# Mutating a minibinder against ribosome maturation factor RimM

The target is ribosome maturation factor RimM from the FCB group.

Target sequence: MEISDLISIGVIKKVIGNGGIISAIPDTSFPEDFLTIPEVFIVFPDETVRFETIDTIELKNKKYLIKFMNVNSKKEAQQMINAHIMIAEDMLPPLKEDEYYPIQFVEYEVHTKTGEFVGIVSDILSTAGQEILIIPKEDKEIMIPFCDAFIEKVDNENKKIVINPIEGLLDAY

Starting binder sequence: PNFDQLLAIKEFIGALPKMPDERKKKGIRYLSHIVESEAFKNFEDEDEERLAKYTRALLEIVKKEAQ

Predicted starting complex, target first:
Amino acid sequence: MEISDLISIGVIKKVIGNGGIISAIPDTSFPEDFLTIPEVFIVFPDETVRFETIDTIELKNKKYLIKFMNVNSKKEAQQMINAHIMIAEDMLPPLKEDEYYPIQFVEYEVHTKTGEFVGIVSDILSTAGQEILIIPKEDKEIMIPFCDAFIEKVDNENKKIVINPIEGLLDAY
Amino acid sequence: PNFDQLLAIKEFIGALPKMPDERKKKGIRYLSHIVESEAFKNFEDEDEERLAKYTRALLEIVKKEAQ
Repeated sequence: MEISDLISIGVIKKVIGNGGIISAIPDTSFPEDFLTIPEVFIVFPDETVRFETIDTIELKNKKYLIKFMNVNSKKEAQQMINAHIMIAEDMLPPLKEDEYYPIQFVEYEVHTKTGEFVGIVSDILSTAGQEILIIPKEDKEIMIPFCDAFIEKVDNENKKIVINPIEGLLDAY
Repeated sequence: PNFDQLLAIKEFIGALPKMPDERKKKGIRYLSHIVESEAFKNFEDEDEERLAKYTRALLEIVKKEAQ
């Protein structure tokens, strides 16, 4: 399993207590979607990969609290600090009837909320919980996170996405 | 940028290590332009300032690991 085939859902930052519980910051736009997964990959800064089974997981104060089945001491948990919690792409929840994968947005027009035409989506980069719209500009690209912070409206009938950009977002680089 | 936009940029940076090398390099170049700009500095809100500082630091870590 290549690391490039995995989707990050959080980063381990703290150890809680002496029994092996860790606290992780979610790095997904949909952290609640992952509260029922049974198993994850732990990817360390040196790119070492471990497979871990989840005993308990809960979301409190915008952080994951996780007890791994085979991590039972403060010392063991401390070794995991700064490691990424990742899942395989095929572990994504199945789509509901009204949901869609972002790949369908290829060829959609992107406009700002003030009406400025930005460009046409050529590709989508998919990550765990965040998709990035790719808009080519000559030999460079504009990269827009597909999330409520930047997306004002998706008009599927007219194949149009309306964005609310920040300074620099529309400068291809 | 507001707090949620800062958080979205941080999440984008956090996704870079998983990307193929060419994609990662392009993302680093693009995000450096945004994160190193004057718009990403000197926030009046303490939470936004803290998040912006963390976001800049995270990008530096990702840059170093990509070398």

All structures here are computed models, and every effect on binding is predicted from them rather than measured.

## p.Ala57Glu

Basically, p.Ala57Glu pushes predicted binding upward. Position 57 lies on the binder's third helix, where neither alanine nor glutamate keeps any contact with RimM, so the interface doesn't explain the gain. An effect on the helix or on overall charge is possible. This mutant becomes the reference, the best design so far and the one we build on.

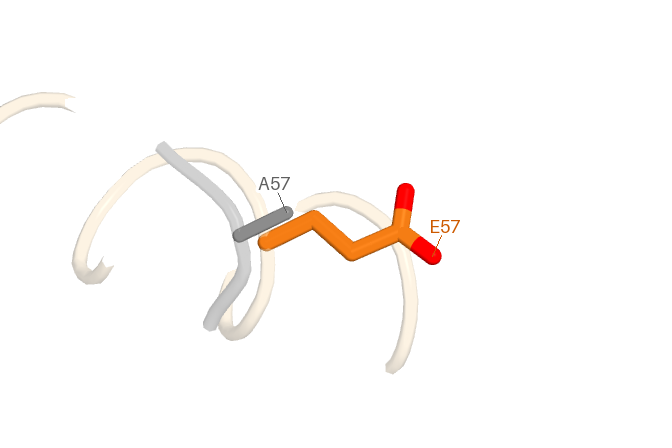
Close-up of p.Ala57Glu, with the old side chain in gray and the new in orange; target residues, otherwise blue, are too distant to appear. Each close-up shows one of several predicted models, with close polar atoms joined by dashes; some don't hold up in repeat predictions, and the text doesn't count them.

## p.Gln5Tyr

Due to p.Gln5Tyr, the modelled interaction is severely undermined. On the binder's first helix, Gln5 hydrogen-bonds to the backbone of target Ala149 and Asn164 while resting against Ala149, Phe150 and Ile166. With tyrosine there, the binder cannot be placed reliably. I suspect that a slim amide can reach this stretch of backbone in a way a bulky ring cannot. We keep Gln5.

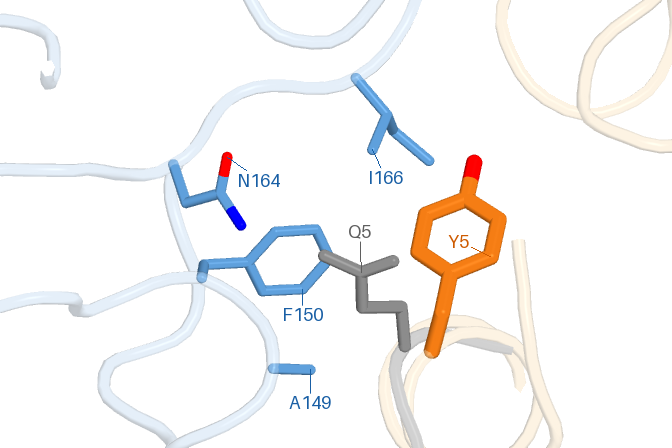
The p.Gln5Tyr site with target Ala149, Phe150, Asn164 and Ile166.

## p.Tyr30Glu

The p.Tyr30Glu mutant is classed as strongly affinity-reducing in the prediction. Tyr30, on the binder's second helix, lies against target Ile142, Met143, Leu169 and Tyr173 and hydrogen-bonds to the backbone of Met143 and Leu169. The glutamate mutant has no dependable binding geometry. A carboxylate cannot donate hydrogen bonds to backbone carbonyls, and its charge is probably unwelcome near target Glu141 and Asp171. The reference stands.

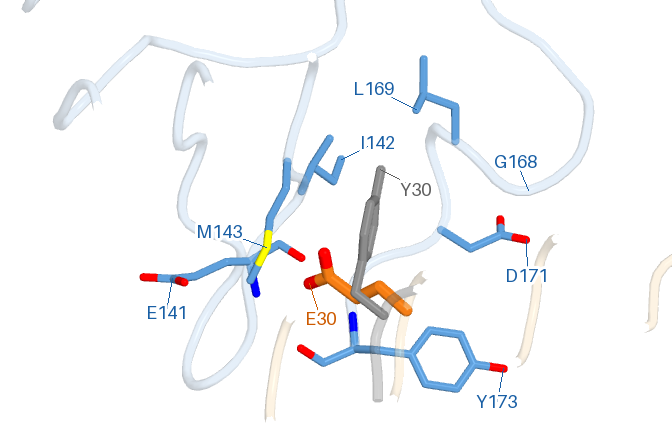
The p.Tyr30Glu mutant laid onto the reference pose, among target Glu141, Ile142, Met143, Leu169, Asp171 and Tyr173.

## p.Pro1Phe

With p.Pro1Phe, the binder is expected to rank below the reference. At the binder's N-terminus, both proline and phenylalanine touch target Ile166, so the differences show up elsewhere. Binder Ala15 gains contact with target Thr127, but binder Gln5 loses its hydrogen bond to target Asn164, and binder Ile9 and Phe12 part from target Ile166 and Pro145, respectively. The larger residue may shift how the first helix sits. Pro1 stays.

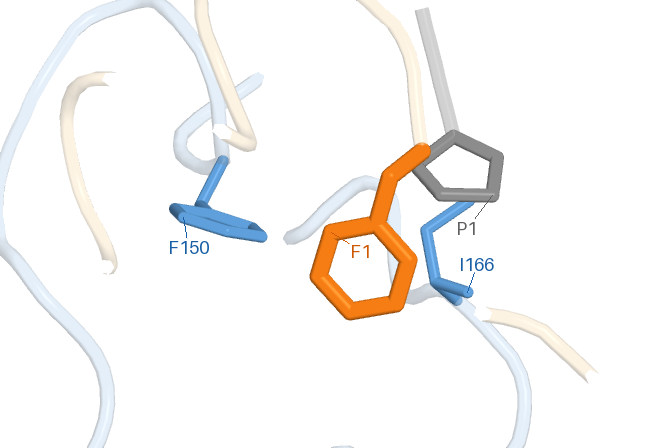
The p.Pro1Phe site beside target Phe150 and Ile166.

## p.Phe12Val + p.Tyr30Arg

Basically, p.Phe12Val + p.Tyr30Arg pushes predicted binding far downward. Phe12, on the binder's first helix, covers a hydrophobic patch formed by target Ile132, Met143 and Pro145, while binder Tyr30 bridges target Met143 and Leu169. The double mutant yields no trustworthy complex. Valine may be too short for the patch, or arginine's broad head may fit poorly, but this mutant cannot separate the two effects. Neither mutation is kept.

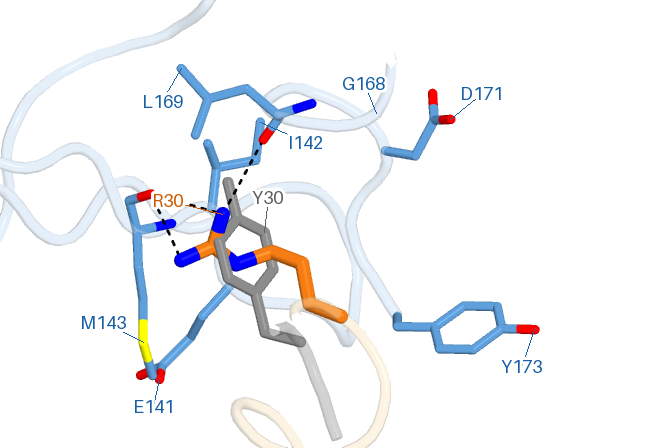
The p.Tyr30Arg site with target Glu141, Ile142, Met143, Leu169, Asp171 and Tyr173.

## p.Asp4Gln + p.Ala39Val

Due to p.Asp4Gln + p.Ala39Val, the computed interaction is greatly weakened. Binder residue 4, on the first helix, only grazes target Ala149 in either form, and binder residue 39, in the loop after the second helix, stays against target Glu167. These contacts don't account for the loss. Removing an aspartate from the start of a helix could cost stability, as could putting a branched residue in the loop. Both mutations are dropped.

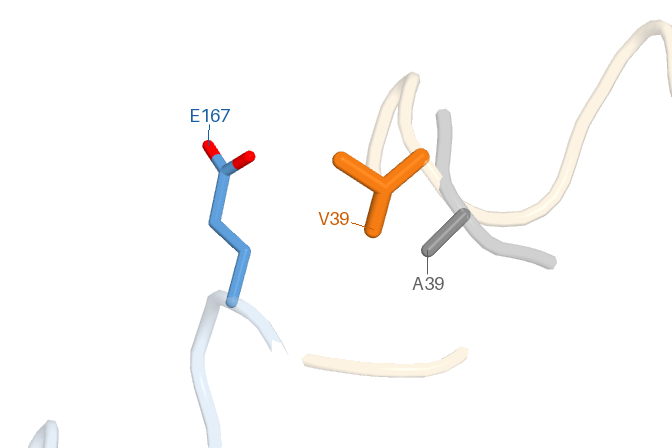
The p.Ala39Val site next to target Glu167.

## p.Arg23Asn

The prediction classes p.Arg23Asn as strongly affinity-reducing. From the binder's second helix, Arg23 forms salt bridges with target Asp123 and Glu141 and leans on Leu125. With asparagine, the binder's position becomes uncertain. A short, neutral side chain presumably lacks both the reach and the charge to engage this acidic pair, and we keep Arg23.

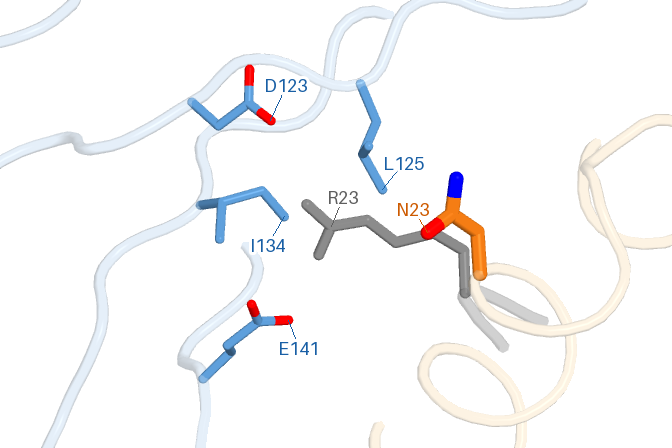
The p.Arg23Asn site with target Asp123, Leu125, Ile134 and Glu141.

## p.Gln5Lys + p.Arg23Glu

With p.Gln5Lys + p.Arg23Glu, the binder is predicted to rank far below the reference. The pair replaces both the amide that bonds to the backbone of target Ala149 and Asn164 and the positive charge that pairs with target Asp123 and Glu141. No convincing arrangement emerges. Repulsion between binder Glu23 and those acids would fit the asparagine result, although Lys5 may contribute too. The reference is unchanged.

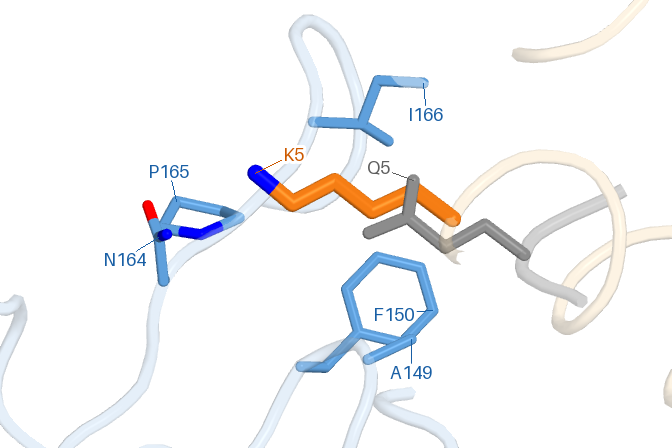
The p.Gln5Lys site with target Ala149, Phe150, Asn164, Pro165 and Ile166.

## p.Tyr30Lys

Basically, p.Tyr30Lys moves predicted binding upward. Binder Lys30 retains tyrosine's packing against target Met143 and Tyr173, though not against Ile142 and Leu169, and its hydrogen bonds go to the backbone of Leu169 and Asp171. Nearby, binder Arg23 trades target Leu125 for Met143, and binder Lys26 gains contact with target Glu141 and a hydrogen bond to the Tyr173 backbone. Binder Gln5 loses its bond to target Asn164, and binder His33 leaves target Gly168.

So the site does not require a ring. Lysine's methylenes probably supply enough packing, while its amine donates hydrogen bonds in an acidic neighborhood, a reading that also fits the poor result with glutamate. This mutant becomes the reference, carrying Lys30 and Glu57.

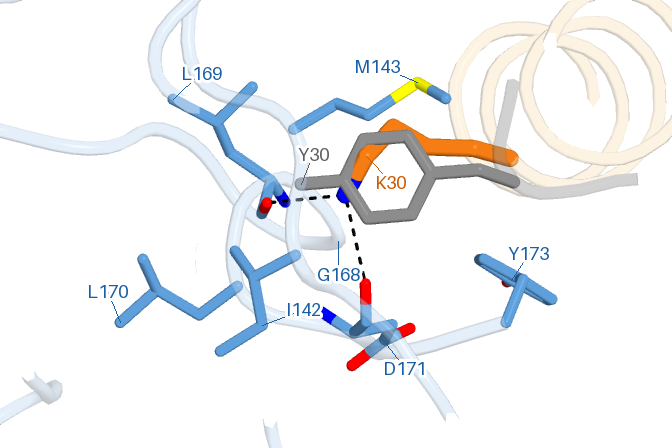
The p.Tyr30Lys site among target Ile142, Met143, Leu169, Asp171 and Tyr173.

## p.Val62Ile

After p.Val62Ile, the modelled interaction is essentially undisturbed. Neither residue at this position on the binder's third helix makes lasting contact with RimM, and the extra methylene seems simply to be tolerated. With nothing gained, Val62 stays.

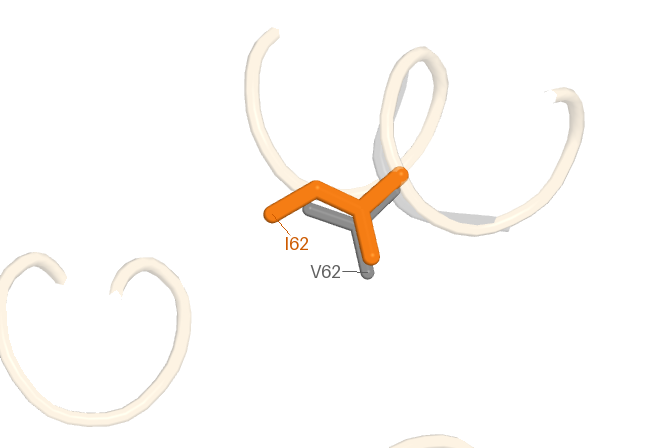
The p.Val62Ile site, with no target residue near enough to draw.

## p.Ser37Arg

For p.Ser37Arg, the predicted classification is strongly affinity-reducing. Ser37, in the loop after the binder's second helix, only brushes target Glu167. Arginine might seem a natural partner for that acid, yet the mutant settles into no well-defined complex. The light original contact explains little; perhaps the loop depends on serine or has no room for a long side chain. We keep Ser37.

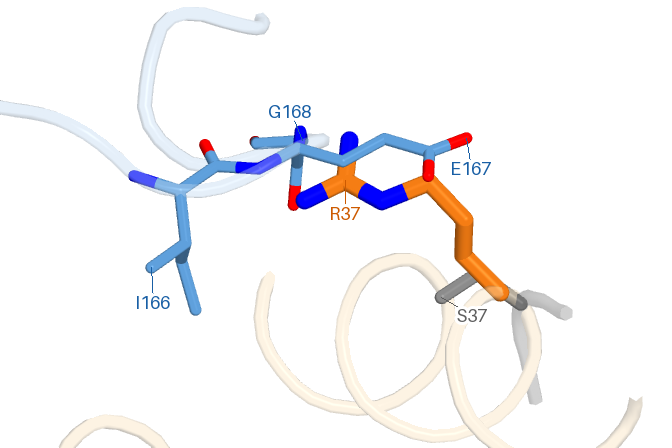
The p.Ser37Arg mutant laid onto the reference pose, near target Ile166, Glu167 and Gly168.

## p.Lys26Arg

With p.Lys26Arg, the binder is expected to rank alongside the reference. On the binder's second helix, arginine reproduces lysine's packing against target Glu141 and Tyr173 and its hydrogen bond to the Tyr173 backbone. It also bonds to the backbone of target Asp139, without evident benefit. Either long, positive side chain appears to serve, and Lys26 remains.

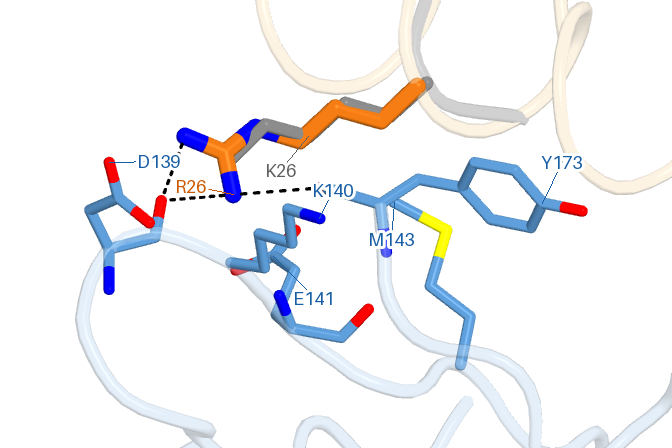
The p.Lys26Arg site with target Asp139, Lys140, Glu141, Met143 and Tyr173.

## p.Gln5Val + p.Met19Leu

Basically, p.Gln5Val + p.Met19Leu drives computed binding sharply downward. In the reference, binder Gln5 still bonds to the backbone of target Ala149, and Met19, in the loop after the binder's first helix, lies across target Leu125 and Thr127. The mutant's placement is too uncertain to read contacts from. Valine's side chain cannot hydrogen-bond, and a need for glutamine would fit the other losses at position 5, but leucine may share the blame. Neither is carried forward.

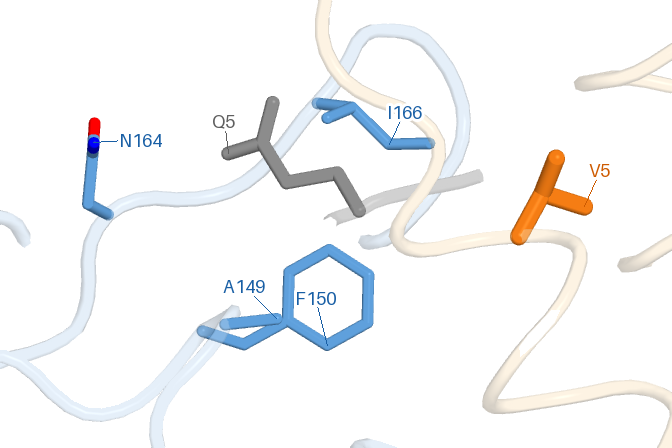
The p.Gln5Val site, with the mutant laid onto the reference pose beside target Ala149, Phe150, Asn164 and Ile166.

## p.Asp4Glu + p.Phe12Met

Due to p.Asp4Glu + p.Phe12Met, the predicted interaction is badly undermined. Binder Glu4 skims target Ala149 as aspartate does, and binder Met12 meets target Ile132, Met143 and Pro145 as phenylalanine does. Binder Lys30 even gains packing against target Leu169, so the contacts alone give no reason for the drop. Flexible methionine may cover the patch less well than a flat ring, or Asp4 may matter to the helix; neither mutation is tested alone. The reference holds.

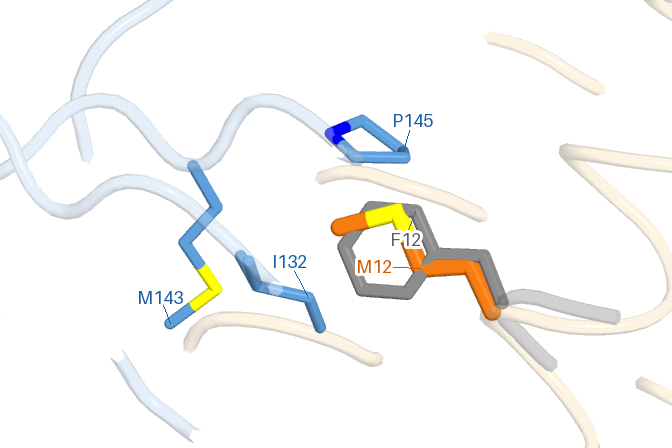
The p.Phe12Met site against target Ile132, Met143 and Pro145.

## p.Ile34Val

The p.Ile34Val mutant is classed as strongly affinity-reducing in the model. Ile34, on the binder's second helix, touches target Gly168 and Leu169, whereas valine reaches only Gly168. Binder Ser37 now rests against target Glu167, which evidently does not compensate. Losing the hydrophobic contact with Leu169 is the likely cause, even though the side chain is just one carbon smaller. Ile34 stays.

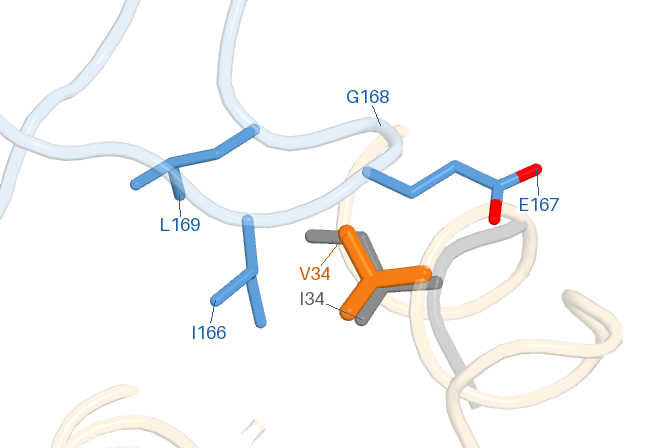
The p.Ile34Val site with target Ile166, Glu167, Gly168 and Leu169.

## p.Ala39Glu

With p.Ala39Glu, the binder is predicted to fall below the reference. This binder loop residue still sits against target Glu167, but now brings its own negative charge close to it. Binder Gln5 also loses its hydrogen bond to the backbone of target Ala149. Repulsion plausibly unsettles the fit, and we keep Ala39.

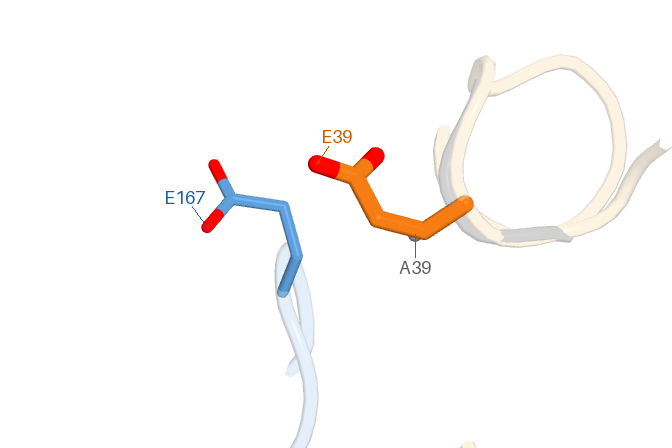
The p.Ala39Glu site beside target Glu167.

## p.Lys18Tyr + p.Tyr54Val

Basically, p.Lys18Tyr + p.Tyr54Val pushes predicted binding upward. At the end of the binder's first helix, Lys18 hardly reaches target Thr127 and Ala128, whereas Tyr18 settles against Ala128. Residue 54, on the binder's third helix, has no persistent target contact in either form. The ring's new packing is a plausible contributor, but an indirect effect of Val54 cannot be excluded. Both mutations enter the reference.

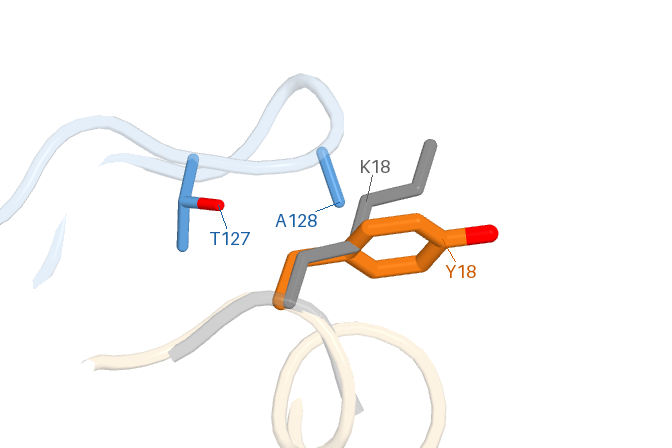
The p.Lys18Tyr site with target Thr127 and Ala128.

## p.Lys18Tyr + p.Tyr30Lys + p.Tyr54Val + p.Ala57Glu

The best design overall combines these four mutations. It is predicted to bind far better than the starting binder, and its interface is modelled with confidence.

Final binder sequence: PNFDQLLAIKEFIGALPYMPDERKKKGIRKLSHIVESEAFKNFEDEDEERLAKVTRELLEIVKKEAQ

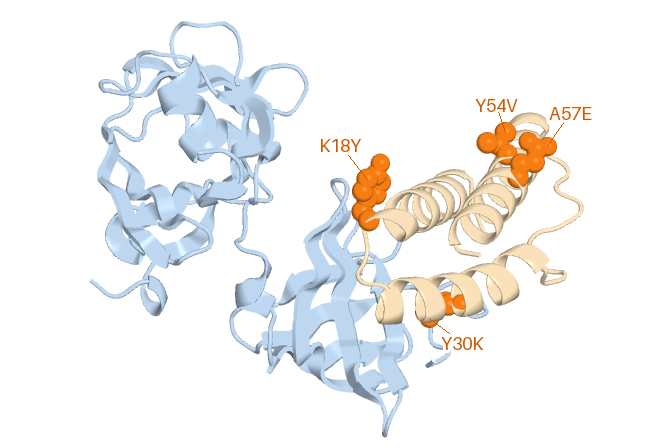
The whole final complex, with the target in pale blue, the binder in pale orange and the side chains that differ from the start as orange spheres.

## What RimM wants from a binder

The predictions favor an interface carried by two helices. On the binder's first helix, they favor glutamine at position 5 to bond to the backbone of target Ala149, and nonpolar Ala8 and Ile9 against target Phe150. Binder Phe12 covers target Ile132, Met143 and Pro145, while binder Tyr18 and Met19 extend the packing to target Ala128 and Leu125. The preferences at positions 12, 18 and 19 are less certain, since they rest on double mutants.

On the second helix, the predictions favor long, positive side chains facing an acidic surface: arginine at 23 for target Asp123 and Glu141, lysine or arginine at 26 for target Glu141 and Tyr173, and lysine at 30 for the backbone of target Leu169 and Asp171. Binder position 34 calls for a hydrophobic side chain that reaches target Leu169, as isoleucine does.

They argue against acidic residues at binder positions 23, 30 and 39, against shortening residues 23 or 34, and against replacing Gln5 or putting a bulky aromatic at position 1. In the binder loop facing target Glu167, they favor keeping Ser37 and Ala39 small and uncharged.